# A nanobody against a peptidoglycan-binding protein

The surface this nanobody covers on its target, a peptidoglycan-binding protein, is built mostly from loops, with a few residues from helices and strands. It offers aromatic and aliphatic side chains for packing, interspersed with polar groups and exposed backbone for hydrogen bonding.

Target sequence: MATVKFFLGIVCLALAGSDSLPGGDSINLRQDPALADRKRLLQVAEKELGVRERSGKNDGPRVAGYLSYVNVPEGSAWCAAFVSWVFGQAGYPVPRTAWSPALFPLSKRTKDIRPGIVFGIYFSHLKRIAHCGFAERSDGDWLITIEGNTNPAGSREGDGVYRKRRHLKAVKYFADWAKRKGVEDEN

Starting nanobody: QVQLVESGGGVVQPGRSLRLSCAASGFLIEFDLMGWYRQAPGKQRELVASIDSDGSSTNYADSVKGRFTISRDNSKNTMYLQMNSLKPEDTAVYYCARIFFGASGSPEPKYYWGQGTQVTVSS

Modelled complex:
């Protein structure tokens, strides 16, 4: 399987409810037409914090729900299923996939870190994106995340939905699925 | 419900071409890893070609490189295999596959299979 490799772009953005100023890299929340959607995505994800697998084999009633949403059996890797399920709960018809690389098509890639942006981690031994989750915010060189199929130690084998800290350099791609075609035009 | 339906198989002479189609339902192929596999009589099922969600990341078995081309049309939710310069050793049942994975970080694939379509290359 061929993996497309691109330079990792790291953009640290602090989201605030104020106007942009000269020499600043702040984003005014009133000027982000998807702000309400981004907050809804994170609210949905936050309510899932504390979900755990029943036996550590990608199982359990909530995990099976995420997997059913993307039409793969219980026992499958579920980080992308969790991301997809959160979008579905927030009213988005896509993304809808269990395949984490599919969350990062060129048309959705971004260097702007905003609430509800999807992040992806490249696994060198698999030569692909193999983990993903939501960015909640950046804090200096660190990303605050909500992720499924992970654990507090950051191992590749996960057992639940957790809020975590990840260094921005560990992230390969970001994708913005919160912008809807034509939404800004109608507002 | 995931369903994969192959078509386009048949009997052809060596050197001729066939185009196989796989119509998918229950998921969108643009978000998945898809593949064509084949199984000759008395042999195990083997990968022929795969195509990733971006549509340009493809992989081919050495025995078909340069002769076969995998592609897809997302608007029709259909994957294709163009098979040129067919040889008797290409004779097999060809299967469409949706490829997914178990534990996070696991290299071992799992599959949803179609019912298969027969390709026979004989004079």
């Amino acid at each position: 399987m061929a993996t497309v490799k691109f330079f990792l772009g790291i953009v640290c953005l602090a989201l605030a409810g104020s106007d942009s100023l000269p020499g600043g890299d702040s984003i005014n929340l009133r000027q982000d037409p998807a702000l309400a959607d981004r907050k809804r995505l994170l609210q949905v994800a936050e309510k899932e914090l504390g979900v755990r697998e029943r036996s550590g084999k990608n199982d359990g009633p909530r995990v099976a729900g995420y997997l059913s949403y993307v039409n793969v059996p219980e026992g499958s890797a579920w980080c992308a299923a969790f991301v997809s399920w959160v979008f579905g709960q927030a009213g988005y018809p896509v993304p809808r996939t269990a395949w984490s690389p599919a969350l990062f098509p060129l048309s959705k890639r971004t260097k702007d870190i905003r609430p509800g942006i999807v992040f992806g981690i490249y696994f060198s031994h698999l030569k692909r994106i193999a983990h993903c989750g939501f960015a909640e915010r950046s804090d200096g060189d660190w990303l605050i995340t909500i992720e499924g199929n992970t654990n507090p130690a950051g191992s590749r084998e996960g057992d639940g939905v957790y809020r975590k800290r990840r260094h921005l350099k560990a992230v390969k791609y970001f994708a913005d699925w919160a912008k809807r075609k034509g939404v800004e035009d109608e507002n | 419900q995931v369903q994969l339906v192959e078509s386009g198989g048949g009997v052809v002479q060596p050197g001729r071409s066939l185009r196989l189609s796989c119509a998918a339902s229950g998921f969108l192929i643009e978000f998945d890893l898809m593949g064509w596999y084949r199984q000759a009589p008395g042999k195990q099922r083997e990968l022929v070609a795969s195509i990733d969600s971006d549509g340009s990341s493809t992989n081919y078995a050495d025995s078909v490189k340069g002769r076969f081309t995998i592609s897809r049309d997302n608007s029709k939710n259909t994957m294709y295999l163009q098979m040129n310069s067919l040889k008797p050793e290409d004779t097999a049942v060809y299967y469409c596959a949706r490829i997914f994975f178990g534990a996070s970080g696991s290299p071992e694939p799992k599959y949803y299979w179609g019912q298969g379509t027969q390709v026979t290359v004989s004079s």

All structures and binding effects described here are computed rather than measured. Numbering is sequential along each chain and follows no antibody scheme.

At the start, CDR1 and CDR2 gather around target Thr97, Trp99 and Ala102. CDR3 follows the target from Val70 to Ala77 and reaches across to its Leu126 and Ala130. Each trial makes one mutation in the working design, the best sequence so far, and is judged against it.

## 1. Gly26Leu

Gly26, in CDR1, hydrogen-bonds through its backbone to target Asn71. With leucine here, the modelled interaction gets much weaker. Leu26 only grazes Asn71 and the bond is gone, a loss that new packing between binder Phe101 and target Arg128 does not offset. Glycine may allow a backbone conformation that leucine adopts poorly.

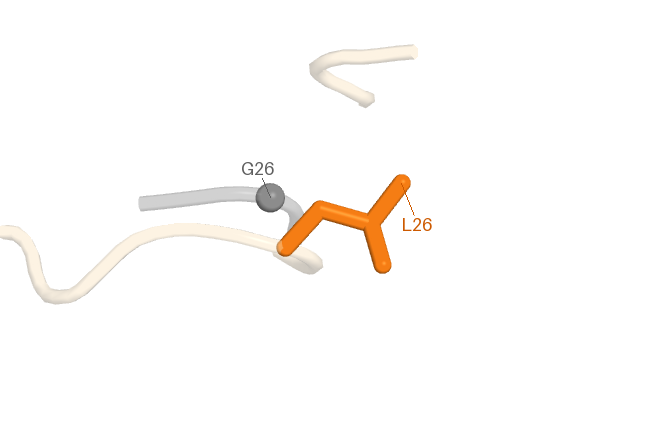
Gly26Leu, with no target residue near enough to draw; close-ups show the old side chain in gray, the new one in orange and target residues in blue. Here and below, any dashes link polar atoms that lie close in one sampled model; the text goes by what most predictions agree on, which may be fewer bonds.

## 2. Phe31Tyr

Phe31 of CDR1 nestles among target Val94, Thr97, Ala102 and Trp177, and its backbone bonds to Thr97. Tyrosine is predicted to be strongly deleterious, and the nanobody can no longer be placed reliably. This largely nonpolar pocket probably lacks either room or a partner for the added hydroxyl.

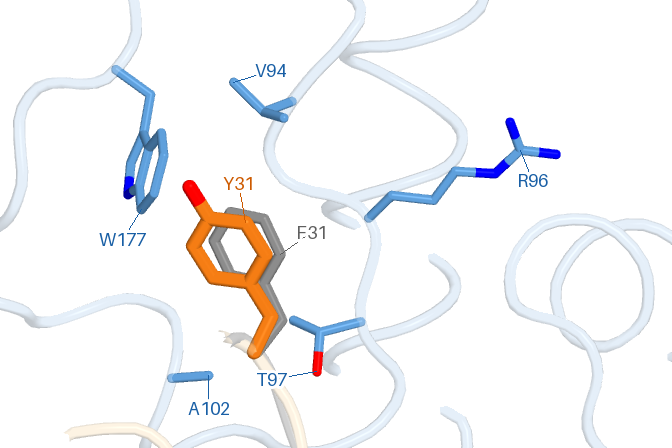
Phe31Tyr among target Val94, Arg96, Thr97, Ala102 and Trp177.

## 3. Asp52Asn

In CDR2, Asp52 lies against target Trp99 and hydrogen-bonds to it. Exchanging the carboxylate for an amide makes the modelled interaction far weaker, leaving no trustworthy binding geometry. Since size hardly changes, the likely issue is chemical: asparagine is a poorer acceptor for the indole NH.

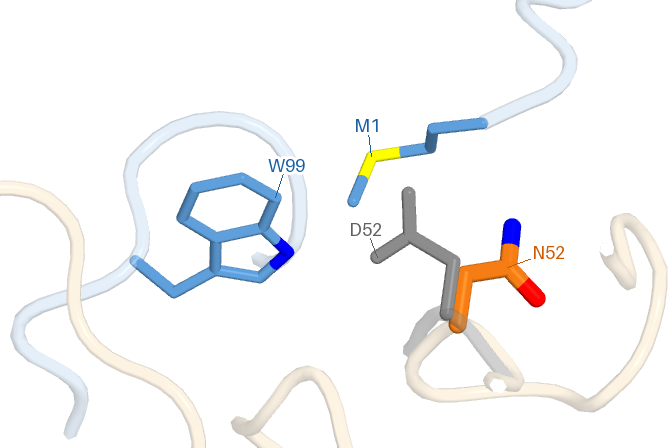
Asp52Asn laid onto the working design's pose, beside target Met1 and Trp99.

## 4. Leu33Pro

Leu33, in CDR1, also rests against target Trp99. The modelled interaction gets weaker with proline. Pro33 still meets the tryptophan, so the contacts alone do not explain the loss; a shorter reach or a constrained backbone might.

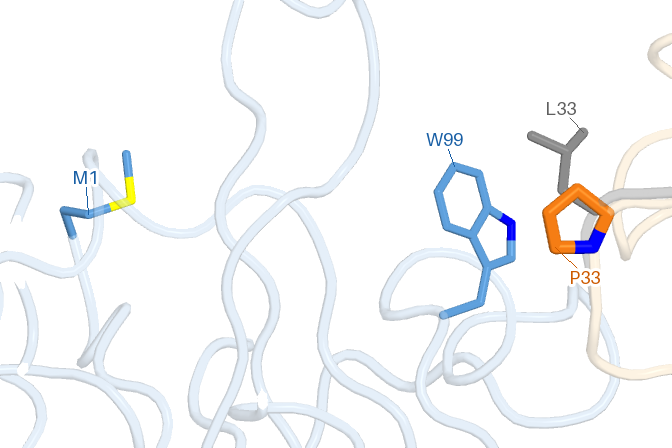
Leu33Pro with target Met1 and Trp99.

## 5. Asp52Arg

This mutation puts a long, positive side chain in place of binder Asp52, the hydrogen-bond partner of target Trp99. The predicted effect is strongly deleterious, and the arrangement of the complex becomes uncertain. Arginine's side chain cannot accept that bond, which, taken with the asparagine result, suggests a need for a compact, strong acceptor.

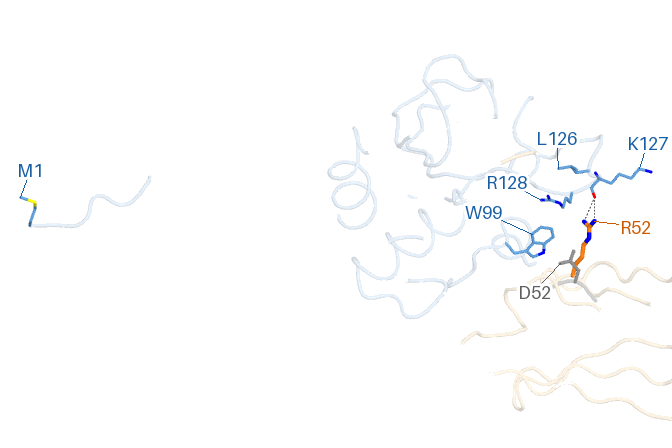
Asp52Arg with target Met1, Trp99, Leu126, Lys127 and Arg128.

## 6. Ala103Tyr

Ala103 of CDR3 makes only glancing contact with target Asn58, Ala77 and Glu157. Tyrosine weakens the modelled interaction. It skims the same residues, plus target Gly75, without settling against any, so it seems to add bulk to the loop with no useful packing in return.

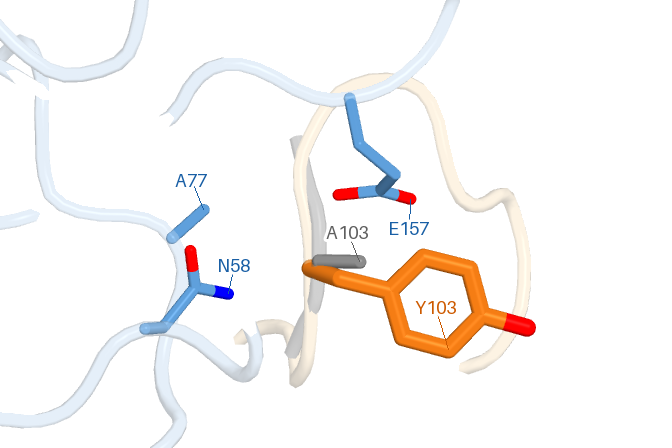
Ala103Tyr near target Asn58, Ala77 and Glu157.

## 7. Phe100Leu

The ring of Phe100, in CDR3, covers target Val72 and Pro73. When leucine replaces it, the modelled interaction gets much weaker and no dependable pose emerges. Aromatic faces stack well on proline, and a smaller, branched side chain probably cannot reproduce that fit, hydrophobic though it is.

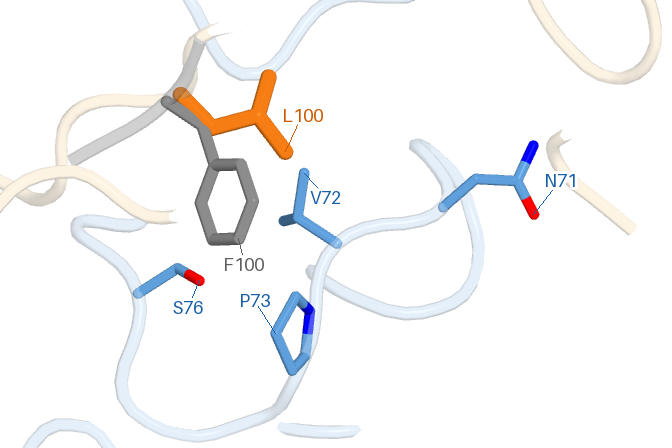
Phe100Leu superimposed on the working design's pose, with target Asn71, Val72, Pro73 and Ser76.

## 8. Phe31Lys

Here lysine replaces binder Phe31 in the pocket lined by target Val94, Thr97, Ala102 and Trp177. This is predicted to be highly deleterious, with the nanobody's position left unresolved. Burying a charge there is presumably costly, and both substitutions of Phe31 point to a preference for a nonpolar ring.

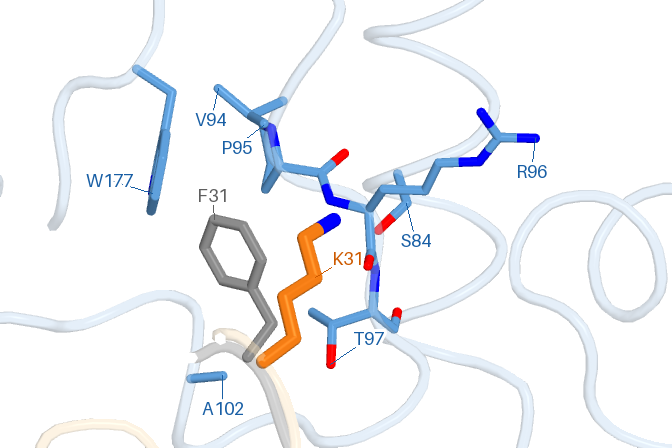
Phe31Lys laid onto the working design's pose, with target residues including Val94, Thr97, Ala102 and Trp177.

## 9. Leu33Ile

Binder Leu33, which leans on target Trp99, is exchanged for its isomer. The modelled interaction gets far weaker. Ile33 keeps the contact, so no lost partner accounts for the drop. Isoleucine and proline both put bulk close to the backbone, which may disturb the local fit.

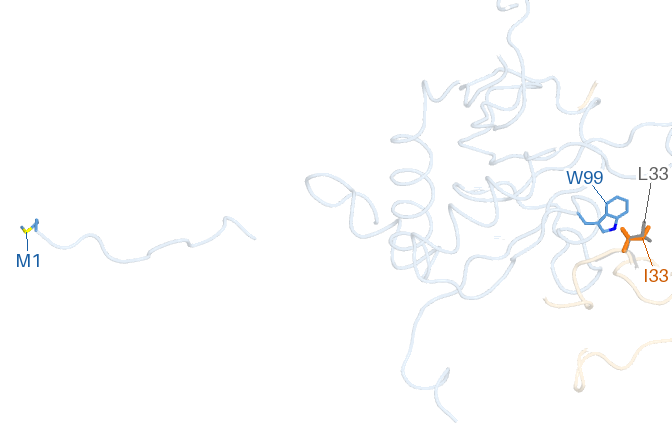
Leu33Ile beside target Met1 and Trp99.

## 10. Ser57Val

Ser57 sits in CDR2 without any consistent contact with the target. Valine is predicted to be neutral, and the starting sequence remains the working design. Val57 finds no stable partner either, probably because it lies outside the interface proper. A backbone hydrogen bond appears between binder Ala103 and target Gly75, without evident benefit.

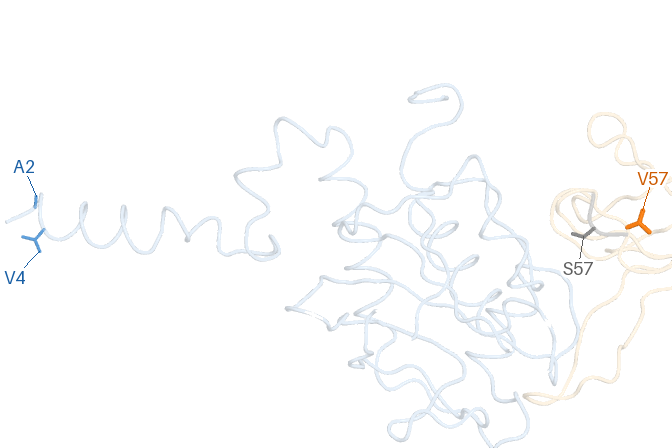
Ser57Val with target Ala2 and Val4.

## 11. Asp32Glu

Asp32, in CDR1, only brushes target Thr97 and Trp99. Lengthening it by one methylene makes the modelled interaction stronger, and Asp32Glu enters the working design. Glu32 hydrogen-bonds to Thr97. The charge is unchanged, so the gain most plausibly comes from reaching a partner that aspartate falls short of.

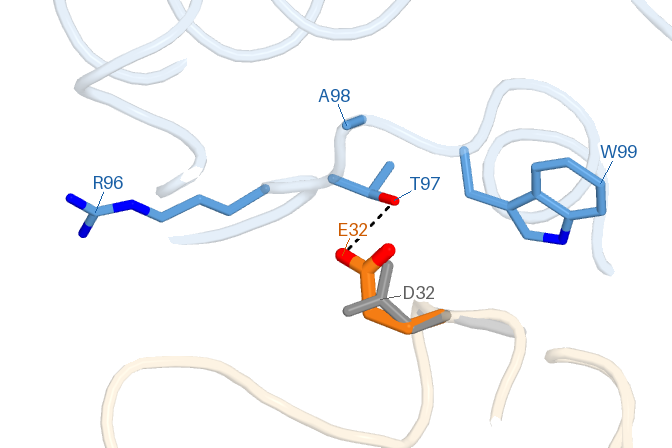
Asp32Glu alongside target Arg96, Thr97, Ala98 and Trp99.

## 12. Glu30Ser

Nearby in CDR1, Glu30 has no lasting partner on the target. Serine is predicted to be beneficial, so the working design becomes Glu30Ser/Asp32Glu. Ser30 makes only marginal contact with target Glu186, which hardly explains the gain. Removing a negative charge near the target's acidic C-terminus may relieve some repulsion.

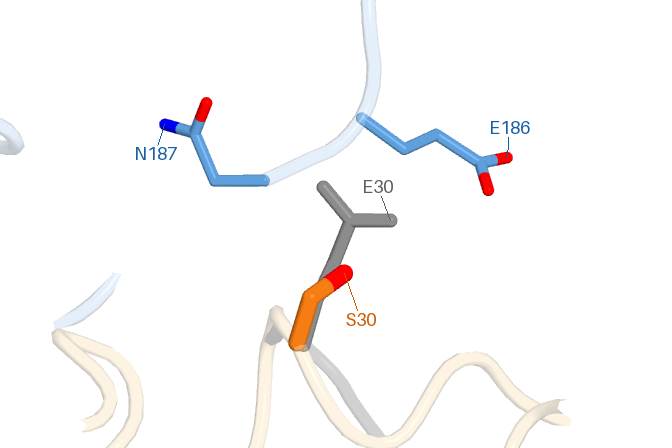
Glu30Ser near target Glu186 and Asn187.

## 13. Gly102Lys

Gly102 of CDR3 pairs with target Ala77 through a backbone-to-backbone hydrogen bond. Lysine leaves the modelled interaction about the same and is not carried forward. Lys102 keeps that bond and adds one from its backbone to target Asn58. The main chain seems to do the work here, which would explain why a long side chain is tolerated.

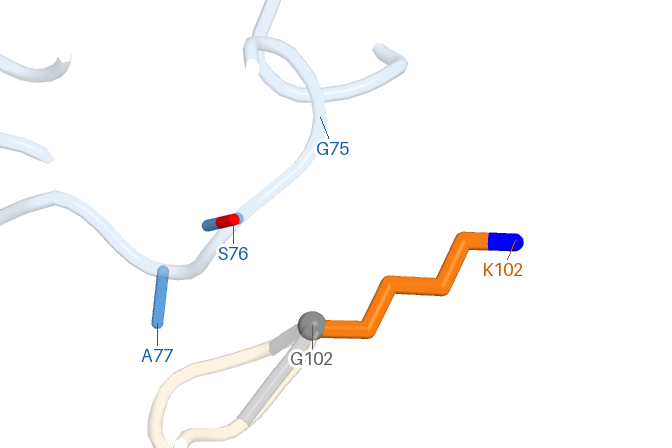
Gly102Lys beside target Gly75, Ser76 and Ala77.

## 14. Ser53Gly

Ser53, in CDR2, fits against target Ala102, a helical residue. Removing the side chain is predicted to be strongly deleterious, so serine stays. Gly53 scarcely reaches target Trp99 and Ala102, although binder Glu32 gains packing on target Thr97 and a bond to the backbone of target Ala98. Glycine probably leaves a gap and may also loosen CDR2.

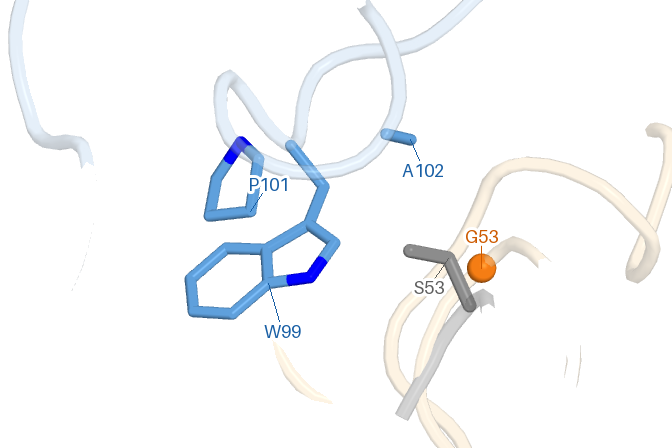
Ser53Gly with target Trp99, Pro101 and Ala102.

## 15. Ser104Glu

Ser104 of CDR3, initially bonded to the backbone of target Ala130, hydrogen-bonds to target Asn149 in the working design. With glutamate the modelled interaction gets stronger, and the mutation is kept. Glu104 lies against target Cys79, His131 and Asn149 and forms a hydrogen bond with His131. The longer side chain appears to fill space that serine leaves empty while bringing a good acceptor to the imidazole.

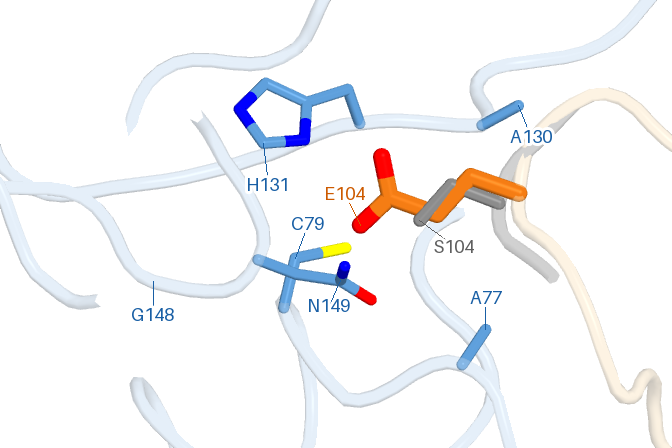
Ser104Glu among target Ala77, Cys79, Ala130, His131, Gly148 and Asn149.

## What this target wants from a binder

The best design is Glu30Ser/Asp32Glu/Ser104Glu. Its modelled interaction is much stronger than that of the starting nanobody, and its interface is predicted with confidence.

Final nanobody: QVQLVESGGGVVQPGRSLRLSCAASGFLISFELMGWYRQAPGKQRELVASIDSDGSSTNYADSVKGRFTISRDNSKNTMYLQMNSLKPEDTAVYYCARIFFGAEGSPEPKYYWGQGTQVTVSS

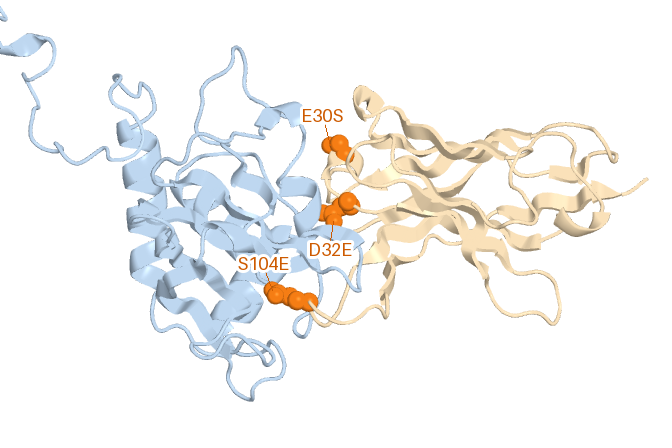
The whole final complex, with the target in pale blue, the binder in pale orange and the Glu30Ser/Asp32Glu/Ser104Glu side chains as orange spheres.

The predictions favor two phenylalanine anchors on the binder: Phe31 in the pocket around target Val94 and Trp177, and Phe100 over target Val72 and Pro73. Target Trp99 is best served by binder Leu33 and Asp52, with Phe101 also against it. Binder Ser53 supplies a small contact with target Ala102, and binder Gly26 a backbone bond to target Asn71. Binder Arg98, Phe101 and Tyr112 all bond to target backbone, though no trial tests them.

Around that core, the predictions favor glutamates at binder positions 32 and 104, long enough to reach target Thr97 and His131 respectively, and a small, neutral serine at position 30. Valine at binder position 57 and lysine at 102 are tolerated without predicted gain.

They argue against adding polarity to the binder at 31, losing the ring at 100 or the carboxylate at 52, reshaping the leucine at 33, removing the side chain at 53, and adding bulk at 26 or 103. At the core positions, even conservative mutations can carry a large predicted cost.